Designing a minibinder for ClpS

The target is the bacterial ATP-dependent Clp protease adapter protein ClpS.

Target sequence: MRSKEVLQEHSVKLQQKPRPKRQPRYHVILWDDDEHTYDYVIQMMRELFGYPEEQGFQIAAGVDQAGRAICLTTTREHAELKRDQIHAYGKDRLIRQCKGSMWASIEPQPETT

Starting binder sequence: GEEEEEERLFRLADSYISRLSRVFFEGLESESLEAVQERMEDIYDEFLEETPGSPAARRPKKRFRFFLGLFVLKARKAYAARQQ

Computed backbone of the complex, before any changes:
Amino acid sequence: MRSKEVLQEHSVKLQQKPRPKRQPRYHVILWDDDEHTYDYVIQMMRELFGYPEEQGFQIAAGVDQAGRAICLTTTREHAELKRDQIHAYGKDRLIRQCKGSMWASIEPQPETT
Amino acid sequence: GEEEEEERLFRLADSYISRLSRVFFEGLESESLEAVQERMEDIYDEFLEETPGSPAARRPKKRFRFFLGLFVLKARKAYAARQQ
């Protein structure tokens, strides 16, 4: 009785032995569309990510210069939430031609830590 | 050529950027932040009307958006400091 229970516990432990797994990390990418002001990005970064306005400005400048910028590197589920929050943020009220939110995507971080 | 047109559009952008600066300094004492920002964005709309969609306008428009963002940020900070 005892040895069978120990073997079963050992087997369960071996079957469920967690490999030490680093959570795969994902970048949340904000893409340029030439229709949103810097202030729009600054306020969005503050409201969705808690970033100070100076950091939001740098993200906006990065999007403007390089066509895209990384907003956050995090777990997949968190990155998906942030992407969805960006997509739901709404149009730039200050640009009459603005059609909606900015576009965001997630990408896995390259395997180098 | 396109290089000369780009240079002309940079100079045009710079003239409109100077107007942003004037709105910032004049507005701090007598207007709300919202009113100052709205005036700056009206200047942007005027600039866009004078720079129809052409490849030569892309970089001058990015320059203007950068300074618009900078002046709006400066205004937000100046108004926050006045409320302390």
């Amino acid at each position: 009785m005892r040895s069978k229970e120990v073997l079963q516990e050992h087997s369960v432990k071996l079957q469920q032995k967690p490999r030490p797994k680093r959570q795969p990390r994902y970048h949340v990418i904000l893409w340029d569309d030439d229709e949103h002001t810097y202030d729009y990005v600054i306020q969005m970064m503050r409201e969705l990510f808690g970033y100070p306005e100076e950091q939001g400005f740098q993200i906006a400048a990065g999007v403007d210069q390089a066509g895209r910028a990384i907003c956050l590197t995090t777990t997949r589920e968190h990155a998906e939430l942030k992407r969805d929050q960006i997509h739901a943020y709404g149009k730039d009220r200050l640009i009459r031609q603005c059609k909606g939110s900015m576009w965001a995507s997630i990408e896995p971080q390259p395997e180098t830590t | 050529g396109e290089e000369e047109e780009e240079e002309r559009l940079f100079r045009l952008a710079d003239s409109y950027i100077s107007r942003l600066s004037r709105v910032f300094f004049e507005g701090l004492e007598s207007e709300s932040l919202e009113a100052v920002q709205e005036r700056m964005e009206d200047i942007y709309d005027e600039f866009l009307e004078e720079t129809p969609g052409s490849p030569a306008a892309r970089r001058p428009k990015k320059r203007f958006r950068f300074f618009l963002g900078l002046f709006v940020l400066k205004a937000r900070k100046a108004y926050a400091a006045r409320q302390q």

All structures and binding outcomes here come from computation, and none has been measured.

What do the binder mutations E41I and F66K do? Together they are predicted to strengthen binding greatly. On helix 2, I41 keeps the glutamate's contact with target L94 and adds R96, while on helix 3, K66 keeps target Y38 but loses F57. The binder shifts, and its E38, D42 and D45 form salt bridges with target R96. In exchange, binder Q37 leaves target D39, and binder R65 leaves target Y38 and D64. Isoleucine probably suits a leucine neighbor better than glutamate does, though either mutation could drive the gain. Both enter the baseline, the best design so far, on which each trial builds.

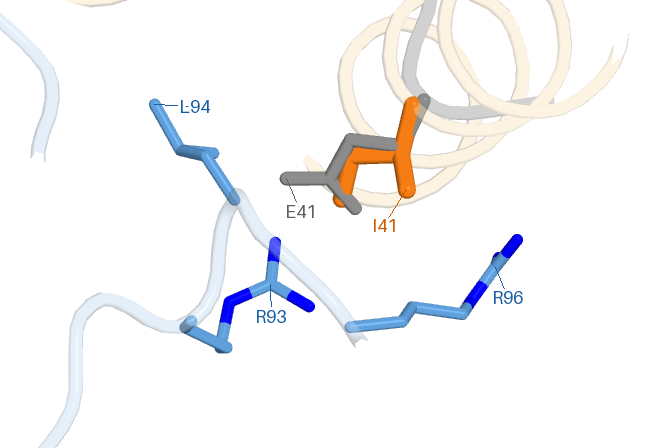
E41I near target R93, L94 and R96, with the old binder overlaid on the new pose, the old side chain gray, the new one orange and target residues blue. Each close-up shows one of several predicted models, with close polar atoms joined by dashes; a bond that most other predictions lack is treated as absent in the text.

How do G69K and R76L fare? They are predicted to weaken binding sharply, and the binder has no reliable placement. In the baseline, G69 grazes target T37, D39 and L94, and R76 pairs with target D39. Lysine may crowd that close approach, while leucine cannot form the salt bridge.

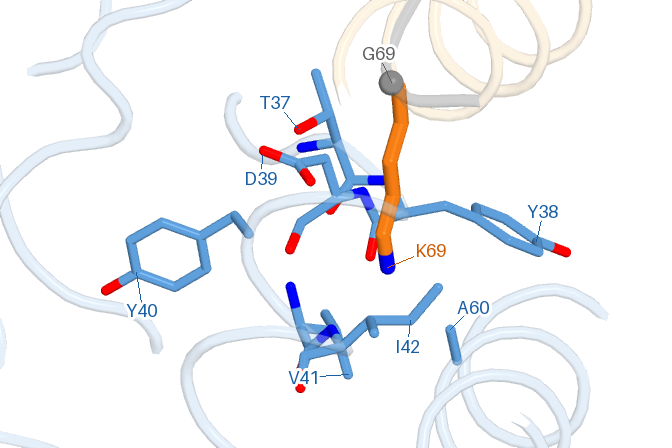
G69K overlaid on the baseline pose, near target T37, Y38 and D39.

What about R58Q, L68F and L73I? Predicted binding is much weaker. Binder position 58 loses its light touch on target D34, F68 sits more firmly against target T37 and L94, and position 73 trades target E53 for D39. Binder R65 also leaves target D34 for H36 and T37, so losing that salt bridge may outweigh the added packing.

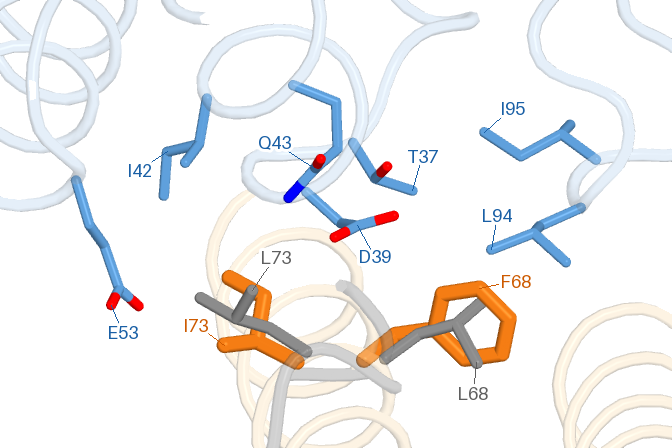
L73I and L68F with target T37, D39, E53 and L94.

What comes of Q37I, V72A and R76T? Binding is expected to weaken greatly. Binder position 37 remains marginal and A72 still meets target L94, but T76 loses the salt bridge to target D39. Threonine is short and neutral, making this a plausible source of the loss.

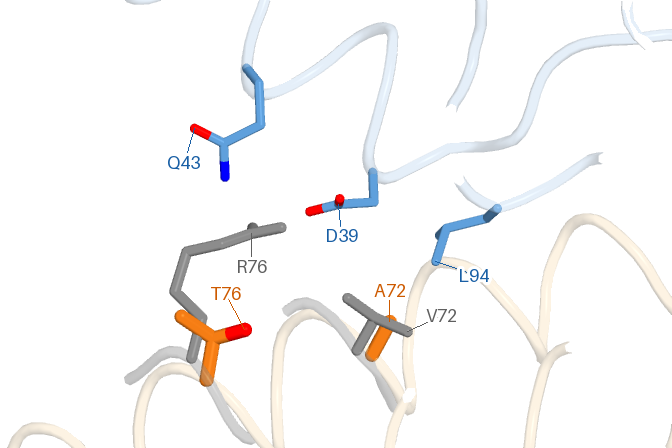
V72A and R76T with target D39, Q43 and L94.

What happens with R65Y and G69R? The model predicts far weaker binding and cannot place the binder with confidence. Baseline R65 lies against target D34 and I95, engaging both the charge and the backbone of D34. Tyrosine lacks the positive charge, and arginine may not fit where glycine was.

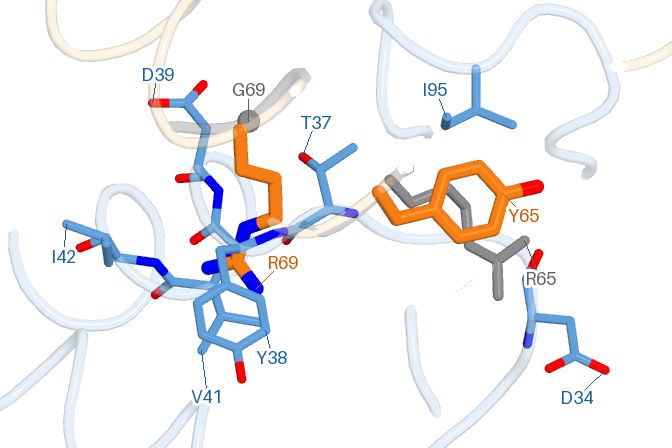
R65Y and G69R overlaid on the baseline pose, near target D34, T37 and D39.

And I41T, R65S and R76F? This trio is predicted to weaken binding severely, leaving the pose uncertain. It removes the arginines that pair with target D34 and D39 and puts a more polar residue beside target L94. Any of these could matter.

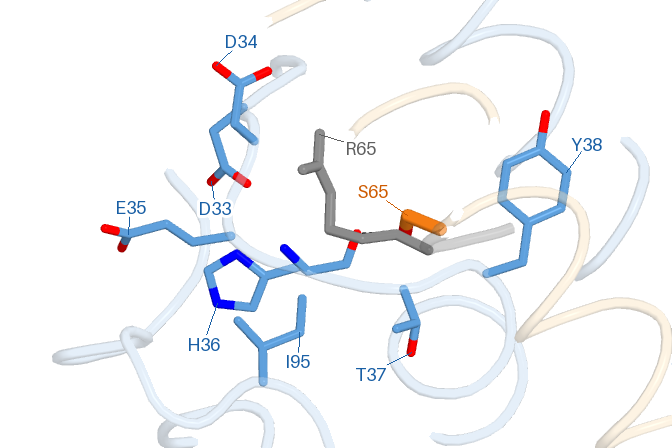
R65S with target D34, H36 and I95.

How does the binder respond to D45L, G69S and V72K? Modelled binding weakens greatly, with no dependable pose. Leucine cannot replace binder D45's salt bridge to target R96 or its hydrogen bond to target Q97. Lysine brings charge where valine met target L94, and even serine may be bulky at binder position 69.

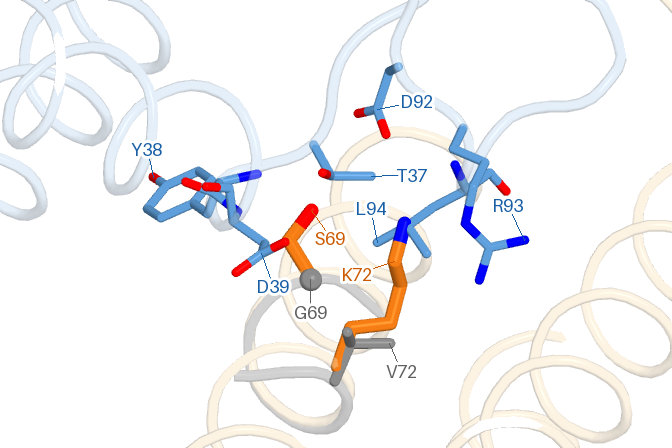
G69S and V72K overlaid on the baseline pose, near target T37, D39 and L94.

What follows from G69V, V72Y and L73K? A large loss of binding strength is predicted, and the arrangement becomes unclear. In the baseline, V72 rests on target L94 and L73 on target E53. Enlarging binder positions 69 and 72 together may hold helix 3 away from the surface.

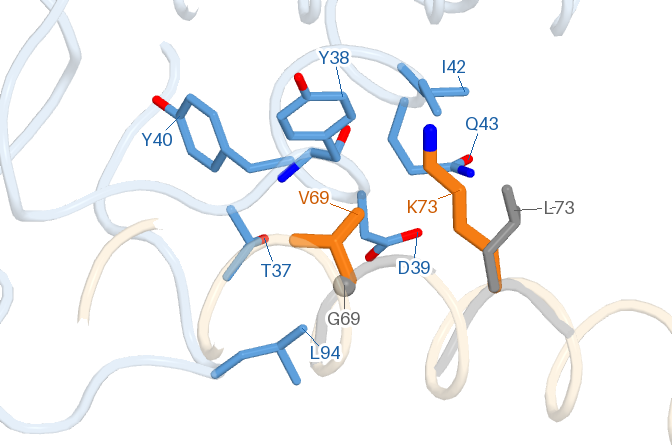
L73K and G69V overlaid on the baseline pose, near target T37, D39 and I42.

What is the effect of R65K and K66L? They are predicted to weaken binding greatly, and no convincing pose emerges. Lysine keeps the charge at binder position 65, but may not reproduce arginine's hold on both the side chain and backbone of target D34. Replacing binder K66, which lies against target Y38, could also be responsible.

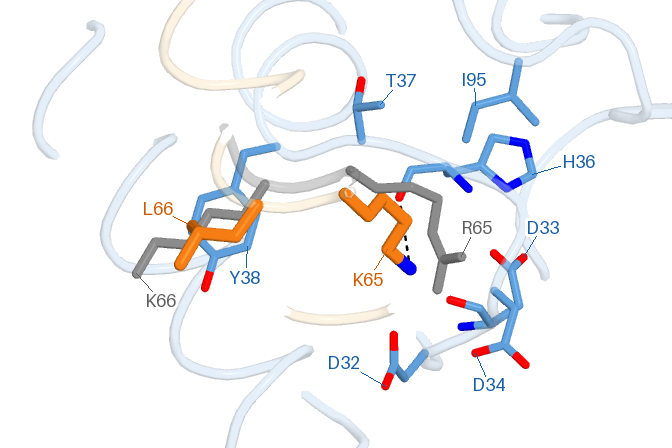
R65K and K66L with target D34, Y38 and I95.

Where do Q37E and L73Y lead? Computed binding is far weaker. Yet binder E37 gains a salt bridge to target R93, and Y73 adds a hydrogen bond to leucine's old contact with target E53. Binder K62 does lose its hydrogen bond to the backbone of target D64, but the contacts do not clearly explain so large a drop.

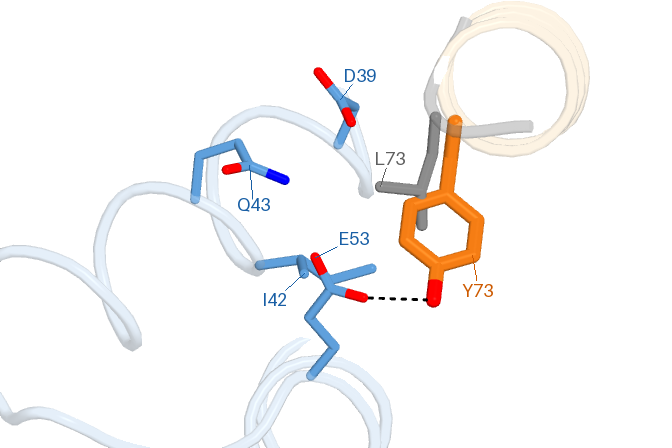
L73Y with target D39, Q43 and E53.

How about D45W, R65L and L68K? The prediction is much weaker binding, without a settled pose. The new side chains cannot make the baseline's salt bridges from these positions to target R96 and D34. Lysine also places a charge where binder L68 brushed target T37, L94 and I95, a mostly nonpolar setting that may not suit it.

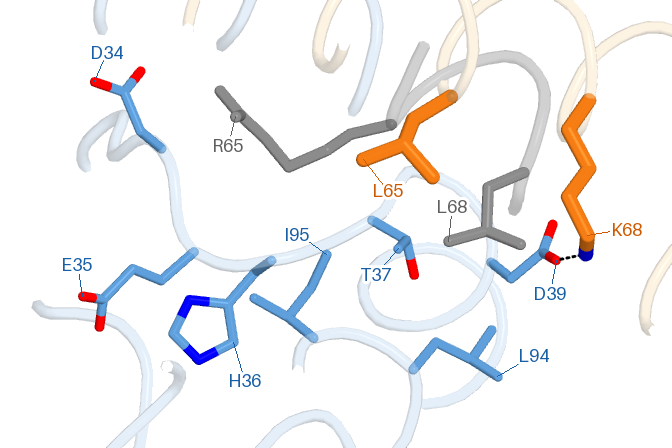
R65L and L68K with target D34, T37, L94 and I95.

What if D45Q accompanies R65Y? Binding is predicted to weaken steeply, and the binder's placement is again doubtful. Both replacements are neutral, so neither can form a salt bridge with target R96 or D34. Binder G69 is intact here, which suggests these charged contacts matter apart from any crowding there.

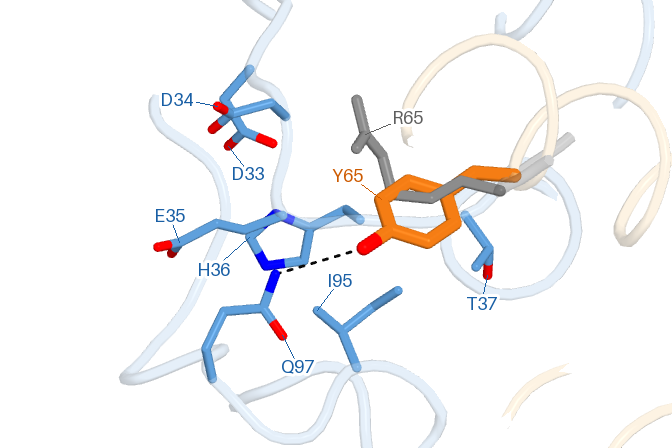
R65Y with target D34, I95 and Q97.

What do E3A, E5R and L73I bring? They are predicted to strengthen binding, and all three join the baseline. Binder position 73 switches from target E53 to D39. Binder positions 3 and 5, on helix 1, have no lasting target contact before or after, though shedding negative charge might help near an acidic site. L73I also appeared in the much weaker variant with R58Q and L68F, so its own contribution is unresolved.

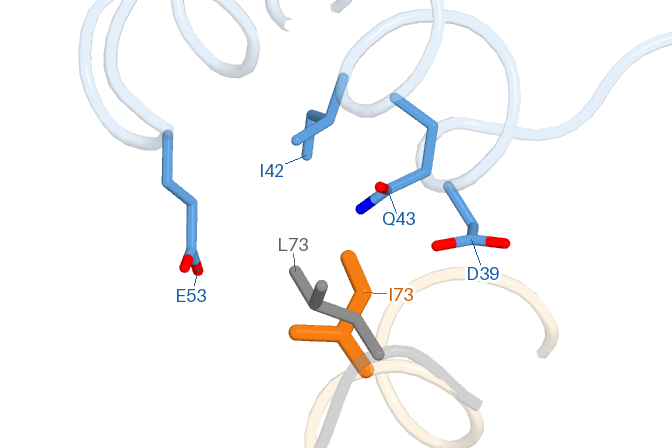
L73I with target D39, I42, Q43 and E53.

How do I41D and R65Y affect this baseline? They are expected to weaken binding heavily, with no trustworthy pose. Aspartate is probably a poor substitute for isoleucine against target L94, even with positive target R96 nearby, and tyrosine again removes the charge that pairs with target D34.

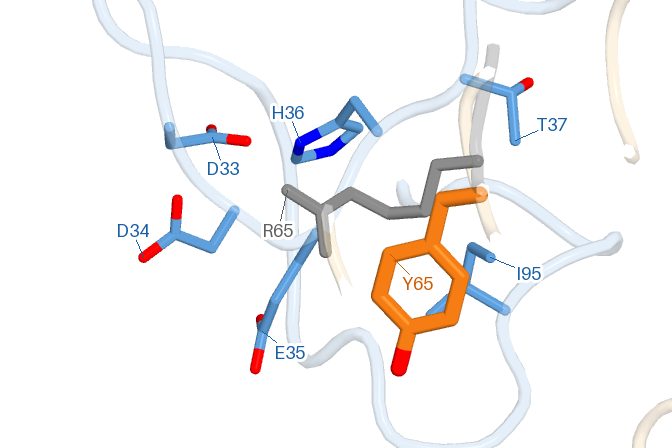
R65Y with target D34, H36 and I95.

What results from L48V, L70F and V72A? Predicted binding weakens greatly. Binder V48 makes firmer contact with target Q97, F70 retains target Y38 and F57, and A72 meets target D39 as well as L94. Binder D45 and L68 also gain contacts, so the interface offers no clear explanation.

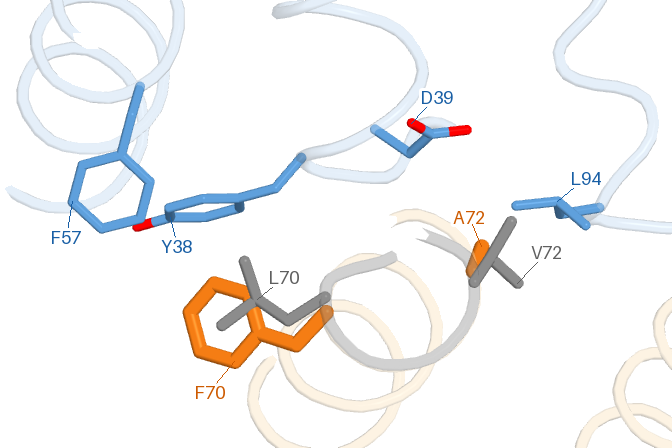
L70F and V72A with target Y38, D39, F57 and L94.

And L70F with Y79A? This pair is predicted to weaken binding. Binder position 79 has no stable target contact in either form, while F70 meets target Y38 and F57 just as leucine did. The larger, rigid ring may fit less well, although Y79A could affect the binder's own fold.

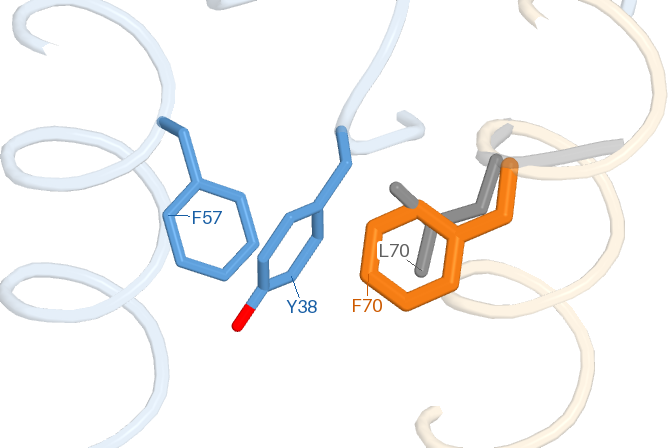
L70F with target Y38 and F57.

What changes with A56N and L70F? Binding is again predicted to weaken. Neither residue at binder position 56 consistently reaches the target, and F70 keeps the same aromatic partners. L70F is the common thread in these losses, suggesting leucine fits better, but it has always come with another mutation.

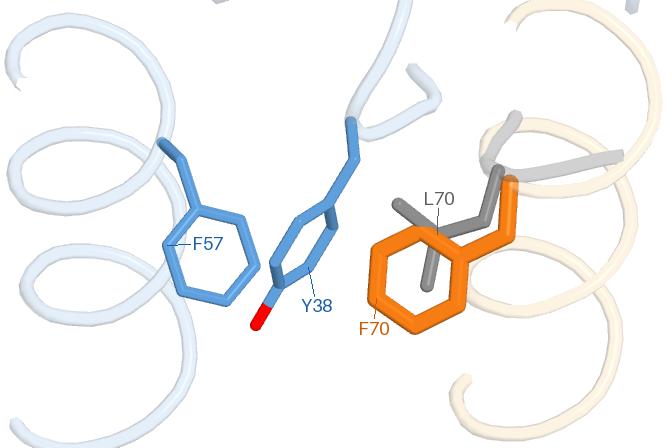
L70F beside target Y38 and F57.

How do Y44Q and G69K turn out? They are predicted to weaken binding greatly, leaving no reliable pose. Glutamine removes the ring that rests on target I95, and lysine adds bulk where glycine skims target T37 and D39. Every replacement of binder G69 has accompanied an uncertain pose, consistent with a tight space.

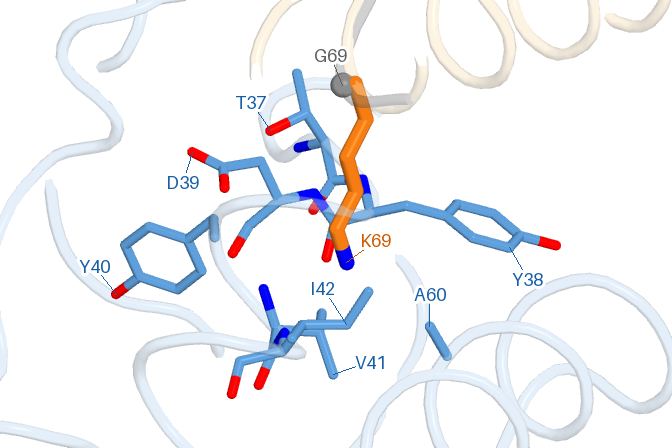
G69K overlaid on the baseline pose, near target T37, Y38 and D39.

The best design overall carries E3A, E5R, E41I, F66K and L73I. It is predicted to bind far more strongly than the start, with a confidently modelled interface.

Final binder sequence: GEAEREERLFRLADSYISRLSRVFFEGLESESLEAVQERMIDIYDEFLEETPGSPAARRPKKRFRKFLGLFVIKARKAYAARQQ

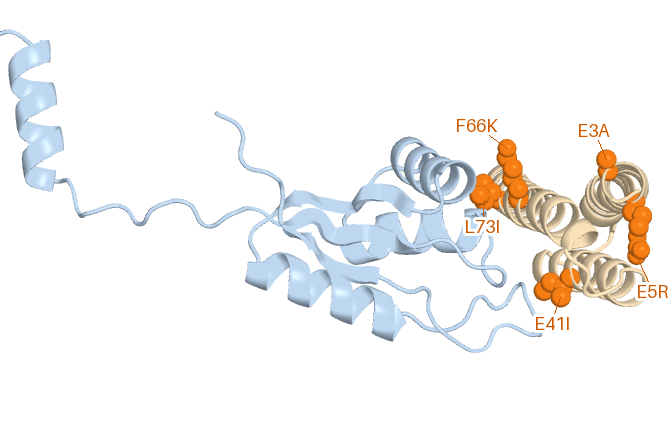
The final complex, with the target pale blue, the binder pale orange and side chains that differ from the start as orange spheres.

The predictions favor a binder that matches two oppositely charged regions of ClpS. On binder helix 2, acidic E38, D42 and D45 pair with target R96, while nonpolar I41 and aromatic Y44 cover target L94 and I95. Helix 3 supplies basic side chains: R58 and R65 for target D34, K62 for target D32 and D64, R76 for target D39, and K77 for target E53. Among these, binder K66 lies against target Y38, and the modest aliphatic side chains of L70, V72 and I73 meet target Y38 and F57, L94, and D39, respectively.

The predictions also favor keeping arginine at binder positions 65 and 76, aspartate at 45, glycine at 69 and leucine at 70. They argue against breaking those salt bridges or adding aromatic bulk along the binding face of helix 3, even when new contacts appear. Because every trial combines mutations, each of these preferences remains an inference.